# Nanobody replacements against a DUF4828 protein

The target is a DUF4828 domain-containing protein from Lactobacillus selangorensis.

Target sequence: MGTIFGRHTAKAKRPAQDELAQAYVGIWHFVDGPTNKKHSLQILSNLSIKLDGQVLDGQIIGVTITTLTFLDHYGYQLKINADETGPYEIYDEAEDRSYQILKPPAPKTEPDDSKAAPQ

Starting nanobody, numbered sequentially: QVQLVETGGGLVQAGGSLRLSCAASGNTSSISVMGWYRQAPGKQRELVAAIFKSGRRLYADSVQGRFTISRDNAKNAVYLQMNSLTPEDTAVYFCNAETRSKNNPGSPNEYWGQGTQVTVSS

The predicted pose of the binder on its target:
């Protein structure tokens, strides 16, 4: 059996991650409900991830239209779920908890005009 | 389970147009987003376009302004209108659907069509 951490190869499991993953780039704020503490998850354009300013050790192992999955070096997954408005939820497997991403103010990306077709 | 069937691929000259169709069947009410990916020989599969249940559309930068994704809810089908084609658009095009997971950590299930070849001659 291979190790969970030391021998990962992602060659065949990585669809075109770069462009699809760019949709997750940003700073995503959330609250730990029990403690009411605010946190931020930053996904950088080079696809590194910072939690509260600290770079997470691991790698992105999957990206779909609605989910980005990060695998830390302990073997736990962090999942960022997205809908048409962008990332809305973070699941932390290590703590088995989901966090809702705080909504940004002002809606500015609605398909409210005909000029949005064909884009 | 969701089944996806693509049609509409073929050979077309540069500058031409082609329309791909993808029909979904099975548990289609759980689909949250449908889209098109493509894979050229020796390259990774890449997203081309997607359309959410809400009607919101996304496009790869490389196809913006040339391709249009649309949906027919009555037929559970999505379409990709491809205009101003170039040889760099040559690839196998795959229809994709994501359904929402019932589990709290939320892993989408992905479903893929068989792929349809698009070849753009120079």
């Amino acid at each position: 059996m291979g190790t969970i951490f030391g021998r990962h190869t992602a060659k065949a499991k990585r669809p075109a991650q770069d462009e699809l993953a760019q949709a997750y780039v940003g700073i995503w704020h959330f609250v730990d409900g029990p403690t009411n503490k605010k946190h931020s998850l930053q996904i950088l354009s080079n696809l590194s991830i910072k939690l509260d300013g600290q770079v997470l050790d691991g790698q992105i192992i999957g990206v779909t239209i609605t989910t980005l999955t990060f695998l830390d070096h302990y073997g736990y997954q962090l999942k960022i779920n997205a809908d048409e408005t962008g990332p809305y939820e973070i699941y932390d497997e290590a703590e088995d908890r989901s966090y809702q991403i705080l909504k940004p103010p002002a809606p500015k990306t609605e398909p409210d005009d005909s000029k949005a077709a064909p884009q | 389970q969701v089944q996806l069937v693509e049609t509409g691929g073929g050979l077309v000259q540069a500058g031409g147009s082609l329309r791909l169709s993808c029909a979904a069947s099975g548990n289609t009410s759980s689909i949250s987003v449908m889209g098109w990916y493509r894979q050229a020989p020796g390259k990774q599969r890449e997203l081309v376009a997607a359309i959410f249940k809400s009607g919101r559309r996304l496009y790869a930068d490389s196809v913006q302004g040339r391709f249009t994704i649309s949906r027919d809810n009555a037929k559970n089908a999505v379409y990709l209108q491809m205009n101003s084609l170039t040889p760099e658009d040559t690839a196998v095009y795959f229809c994709n659907a994501e359904t929402r997971s019932k589990n709290n950590p939320g892993s989408p299930n992905e479903y893929w069509g068989q792929g349809t070849q698009v070849t753009v001659s120079s």

Every structure and binding effect described here is a computational prediction, not a measurement.

## R56K+K102R

Problem: In CDR2, R56 touches target E84 and hydrogen-bonds to its backbone, while K102 in CDR3 has no lasting contact. What does R56K+K102R do?

Solution: The pair is expected to enhance affinity and becomes the working design. K56 keeps both interactions and adds target Q119, R102 stays free, and binder S54 loses its hydrogen bond to E84. Neither replacement can be credited alone.

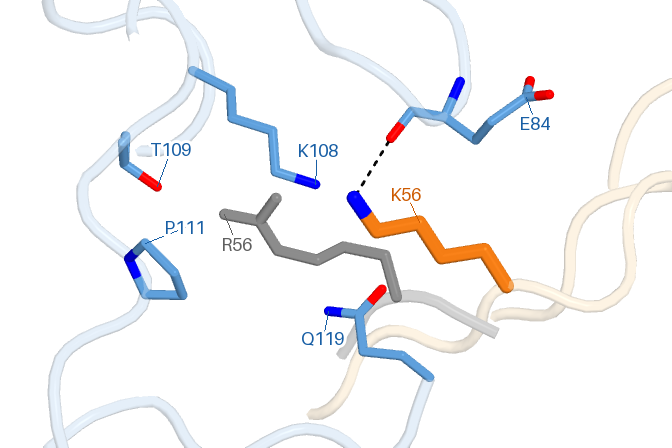
R56K with target E84, Q119 and nearby residues; close-ups show the old side chain gray, the new one orange and the target blue. Dashes in these pictures mark polar contacts in a single prediction; some don't hold up in repeat predictions, and the text doesn't count them.

## F52Y+E110P

Problem: F52 in CDR2 rests against target I65, D83 and E84, and E110 in CDR3 against target T64. How does F52Y+E110P compare?

Solution: This mutant is inferior by the score. Y52 retains only E84, P110 loses its contact, and the repositioned binder gives up two hydrogen bonds from its E98. The added hydroxyl or the rigid proline could be responsible.

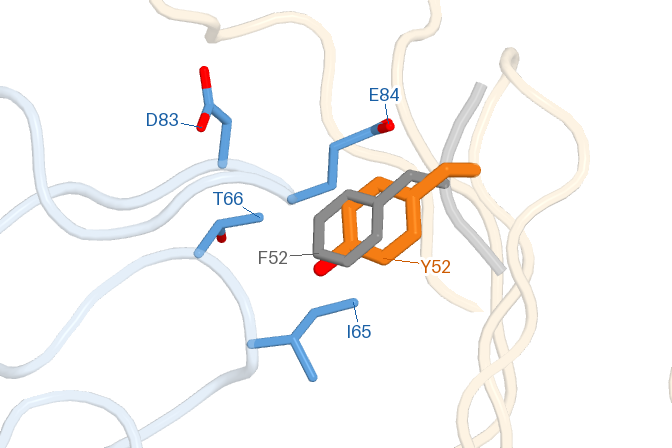
F52Y with target I65, T66, D83 and E84.

## R57K

Problem: R57 in CDR2 has no regular partner on the target. Does R57K matter?

Solution: Predicted affinity is essentially unchanged, and R57 stays. Lysine finds no partner either, which probably explains the indifference.

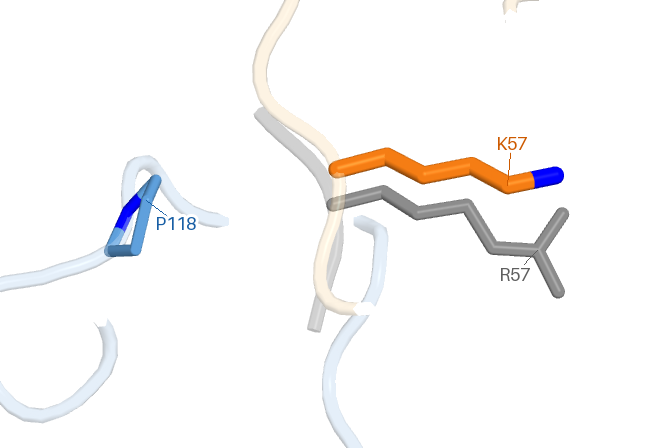
R57K with target P118.

## E98Q

Problem: E98 in CDR3 hydrogen-bonds to the side chains of target T64 and T66 and the backbone of I65 and T66. What follows from E98Q?

Solution: E98Q is expected to reduce affinity sharply, and the binder cannot be placed reliably. Glutamine preserves length but exchanges an acceptor oxygen for a donor, so this loop likely needs a charged carboxylate.

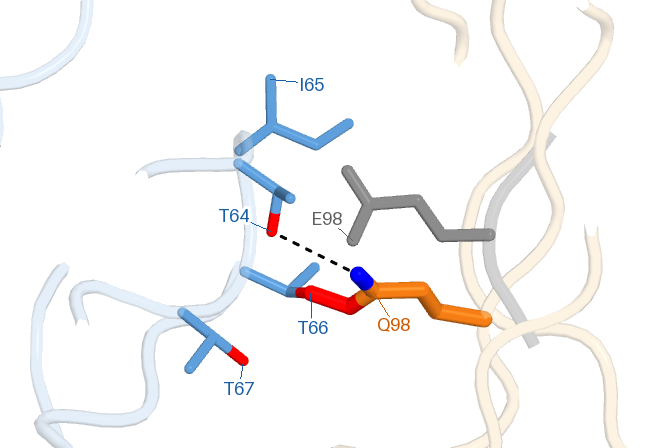
E98Q with target T64, I65, T66 and T67.

## E98N

Problem: How does E98N fare at the same site, against target T64 to T66?

Solution: It is far inferior by the score. The binder moves, and N98 holds only T66. A shorter, neutral side chain apparently cannot span the loop.

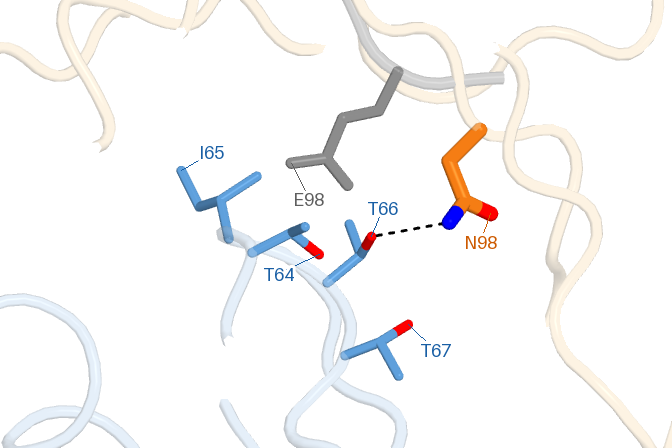
E98N with target T64, I65, T66 and T67.

## S54D+G106S

Problem: S54 in CDR2 lies against target E84, and G106 in CDR3 grazes target K79 and N81. What is the effect of S54D+G106S?

Solution: A large drop in affinity is predicted. The S106 backbone hydrogen-bonds to K79, but D54 puts a negative charge beside E84. Repulsion is a plausible cause, though this pair alone cannot establish it.

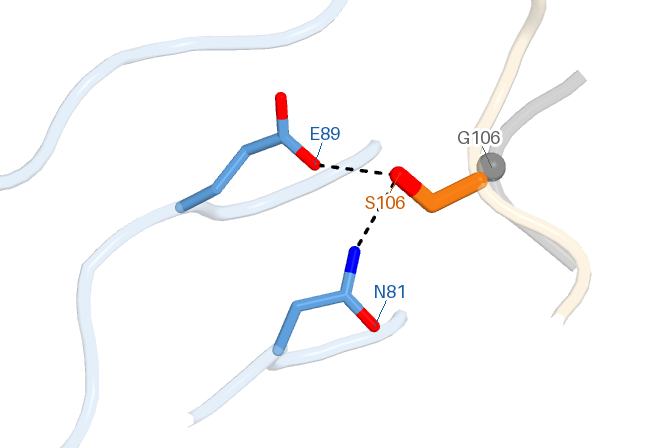
G106S with target N81 and E89.

## F52H

Problem: The ring of F52 contacts target I65, D83 and E84. What happens with F52H?

Solution: The mutant is greatly inferior by the score and yields no dependable complex. Histidine is smaller and more polar, probably a poor match for nonpolar I65.

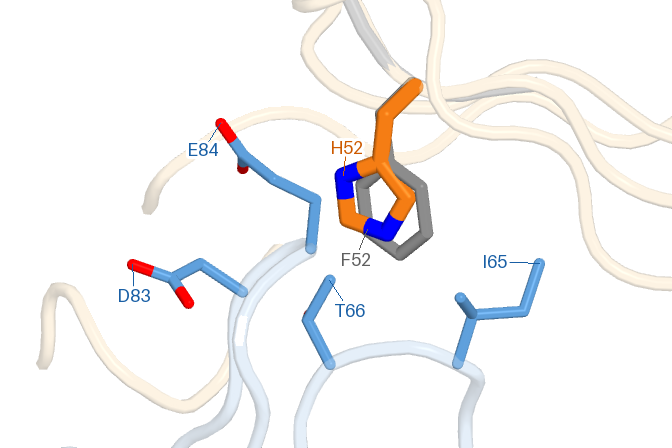
F52H, overlaid on the earlier design's pose, with target I65, T66, D83 and E84.

## G106S

Problem: G106 only brushes target K79 and N81. What does G106S do by itself?

Solution: It is expected to enhance affinity and joins the working design. The binder resettles, and S106 hydrogen-bonds to target E89 and S98, bonds through its backbone to N81, and touches Y91. Binder S107 loses its bond to K79, while S54 regains one to E84. A side chain here seems to engage strands that glycine misses. The result also points to S54D as the liability in the earlier pair.

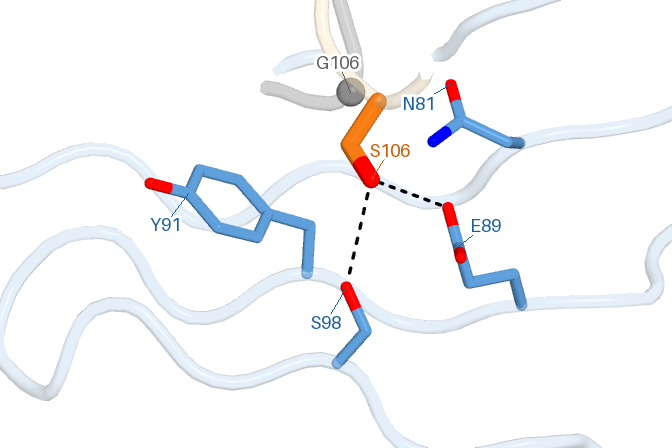
G106S with target N81, E89, Y91 and S98.

## L58N

Problem: L58 in CDR2 skims target K115, A116 and A117. How does L58N perform?

Solution: Predicted affinity falls steeply. N58 has no persistent contact, the binder shifts, and its S106 loses the bond to target N81. These modest changes do not explain so large an effect.

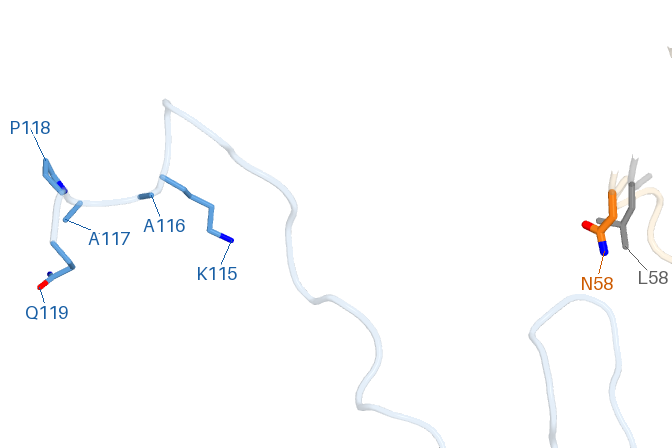
L58N with target K115 through Q119.

## E98R

Problem: E98 accepts hydrogen bonds from the target's T64 to T66 loop. What comes of E98R?

Solution: Affinity is expected to be much reduced, and no trustworthy binding arrangement emerges. Arginine is bulky, positive and a donor, likely the opposite of what these hydroxyls and backbone amides need.

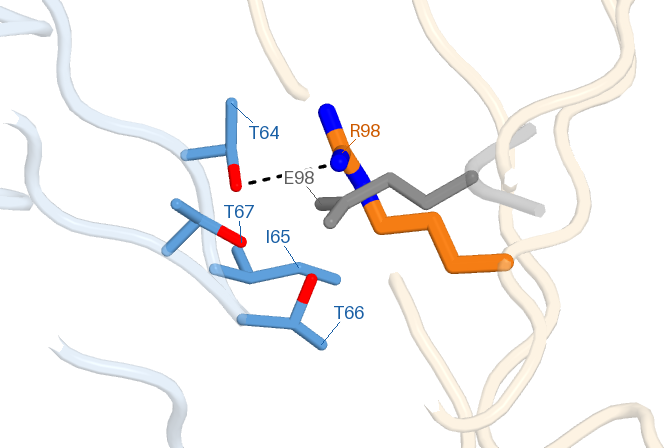
E98R with target T64, I65, T66 and T67.

## R100G

Problem: R100 in CDR3 hydrogen-bonds to target T66, T67 and N81. What does R100G change?

Solution: The mutant is inferior by the score. G100 contacts nothing, and binder S106 loses its hydrogen bonds. Binder R102 gains a salt bridge to target D83 and touches Y88, apparently too little to replace the R100 network.

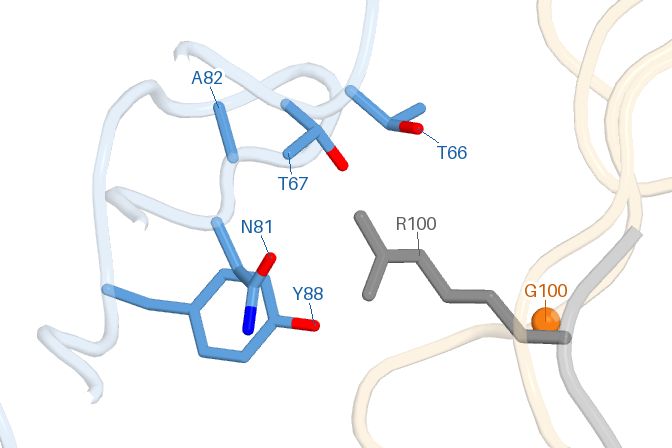
R100G with target T66, T67, N81, A82 and Y88.

## F52H+R100K

Problem: F52 covers target I65, D83 and E84, while R100 links target T66, T67 and N81. Where does F52H+R100K land?

Solution: It is far inferior by the score, with no credible docked structure. F52H did as much alone, so the effect of lysine at 100 remains unknown.

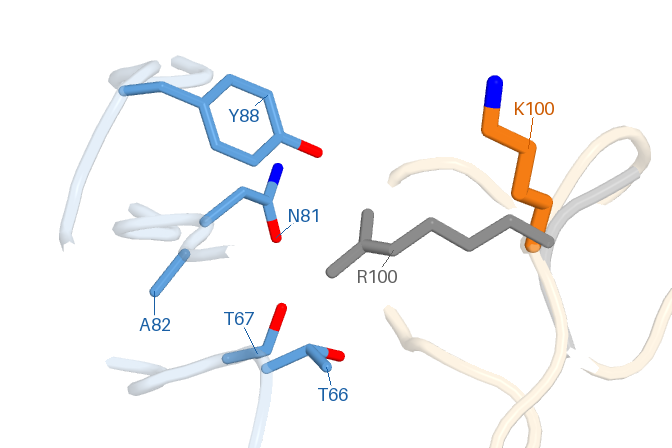
R100K, overlaid on the earlier design's pose, with target T66, T67, N81, A82 and Y88.

## A50V

Problem: A50 in CDR2 makes only glancing contact with target I65. How does A50V fare?

Solution: It is expected to reduce affinity. V50 does meet I65, but the binder moves and its S106 loses bonds to target N81, E89 and S98. The extra bulk may nudge the whole interface out of register.

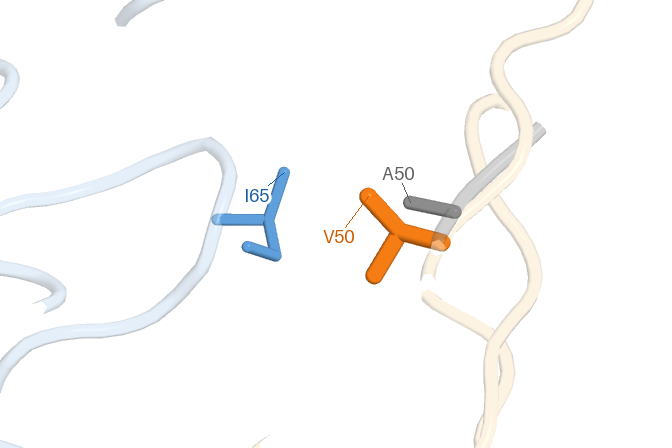
A50V with target I65.

## S106Y+S107Q

Problem: In CDR3, S106 bonds to target N81, E89 and S98 and touches Y91, while S107 contacts target K79. What results from S106Y+S107Q?

Solution: The score is about level, so both serines remain. In a shifted complex, Y106 lies against E89, Y91 and S98, and Q107 still touches K79. Broader packing may offset the lost hydrogen bonds.

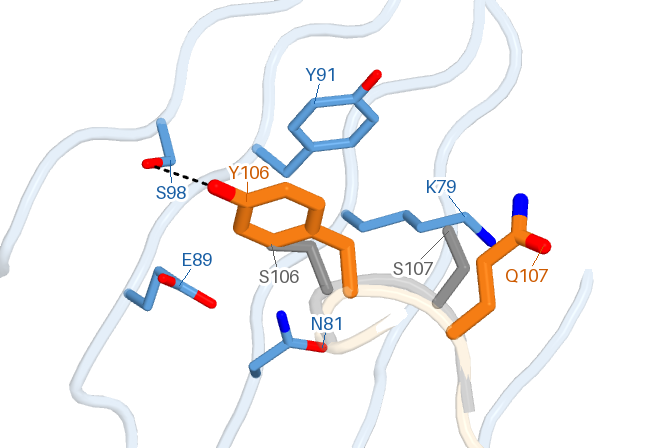
S106Y+S107Q with target K79, N81, E89, Y91 and S98.

## L58H+R100A

Problem: L58 lightly meets target K115 to A117, and R100 bonds to target T66, T67 and N81. What does L58H+R100A do?

Solution: Lower affinity is predicted. Neither new residue holds a contact, the binder moves, and its S106 loses its hydrogen bonds. This resembles R100G, although L58H may contribute too.

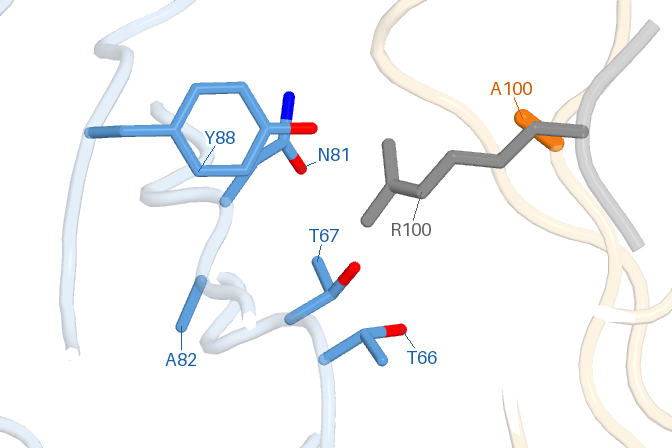
R100A with target T66, T67, N81, A82 and Y88.

## E98N with S106 present

Problem: E98 still bonds to target T64, I65 and T66. How does E98N behave now that the working design carries S106?

Solution: It is again far inferior by the score. N98 keeps only T66, and in the displaced binder R100 loses its own bonds to T66. E98 may therefore help position its neighbor.

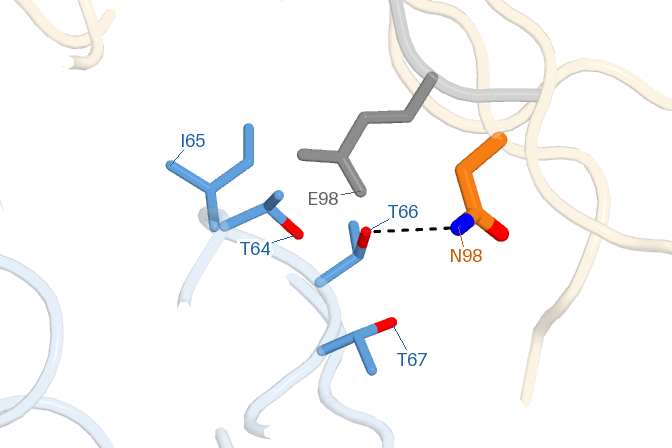
E98N with target T64, I65, T66 and T67.

## P108H

Problem: Binder P108 in CDR3 sits against target T67. What is the effect of P108H?

Solution: P108H is expected to enhance affinity and is kept. H108 retains T67 and also touches and hydrogen-bonds to target T64. Binder S106 loses its hydrogen bonds, but P105 now bonds through its backbone to target N81 and touches Y91, and framework L47 reaches target L20. Histidine probably suits this threonine-rich edge because it offers both a ring and a polar group.

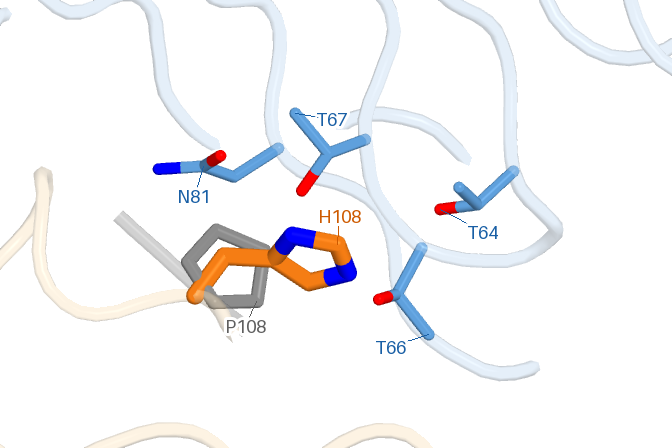
P108H with target T64, T66, T67 and N81.

## The final design

The best design carries R56K+K102R+G106S+P108H. It is far superior to the start by the score, and its interface is predicted with confidence.

Final sequence: QVQLVETGGGLVQAGGSLRLSCAASGNTSSISVMGWYRQAPGKQRELVAAIFKSGKRLYADSVQGRFTISRDNAKNAVYLQMNSLTPEDTAVYFCNAETRSRNNPSSHNEYWGQGTQVTVSS

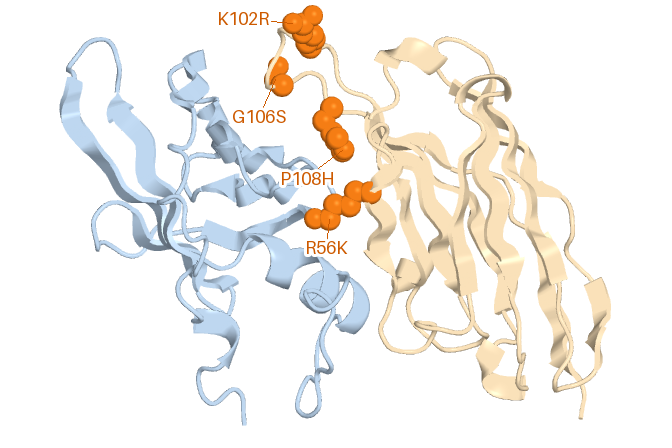
The final complex, with the target pale blue, the binder pale orange and side chains that differ from the start as orange spheres.

## What this target wants

The predictions favor a binder centered on target T64 to T67. Glutamate at binder position 98 appears essential, with arginine at 100 linking T66 and T67 to N81, and histidine at 108 reaching T64. Target I65 suits nonpolar neighbors, supplied by binder V33, L47 and F52.

Beside target E84, the models favor neutral serine at binder position 54 and accommodate lysine at 56. At binder position 106, serine is preferred to glycine near target Y91, and tyrosine is tolerated alongside Q107.

The predictions argue against glutamine, asparagine or arginine at binder position 98, a more polar ring at 52, and an acid at 54. They also disfavor stripping the side chain from 100, enlarging A50 to valine, and replacing L58 with asparagine, despite that leucine's faint contacts.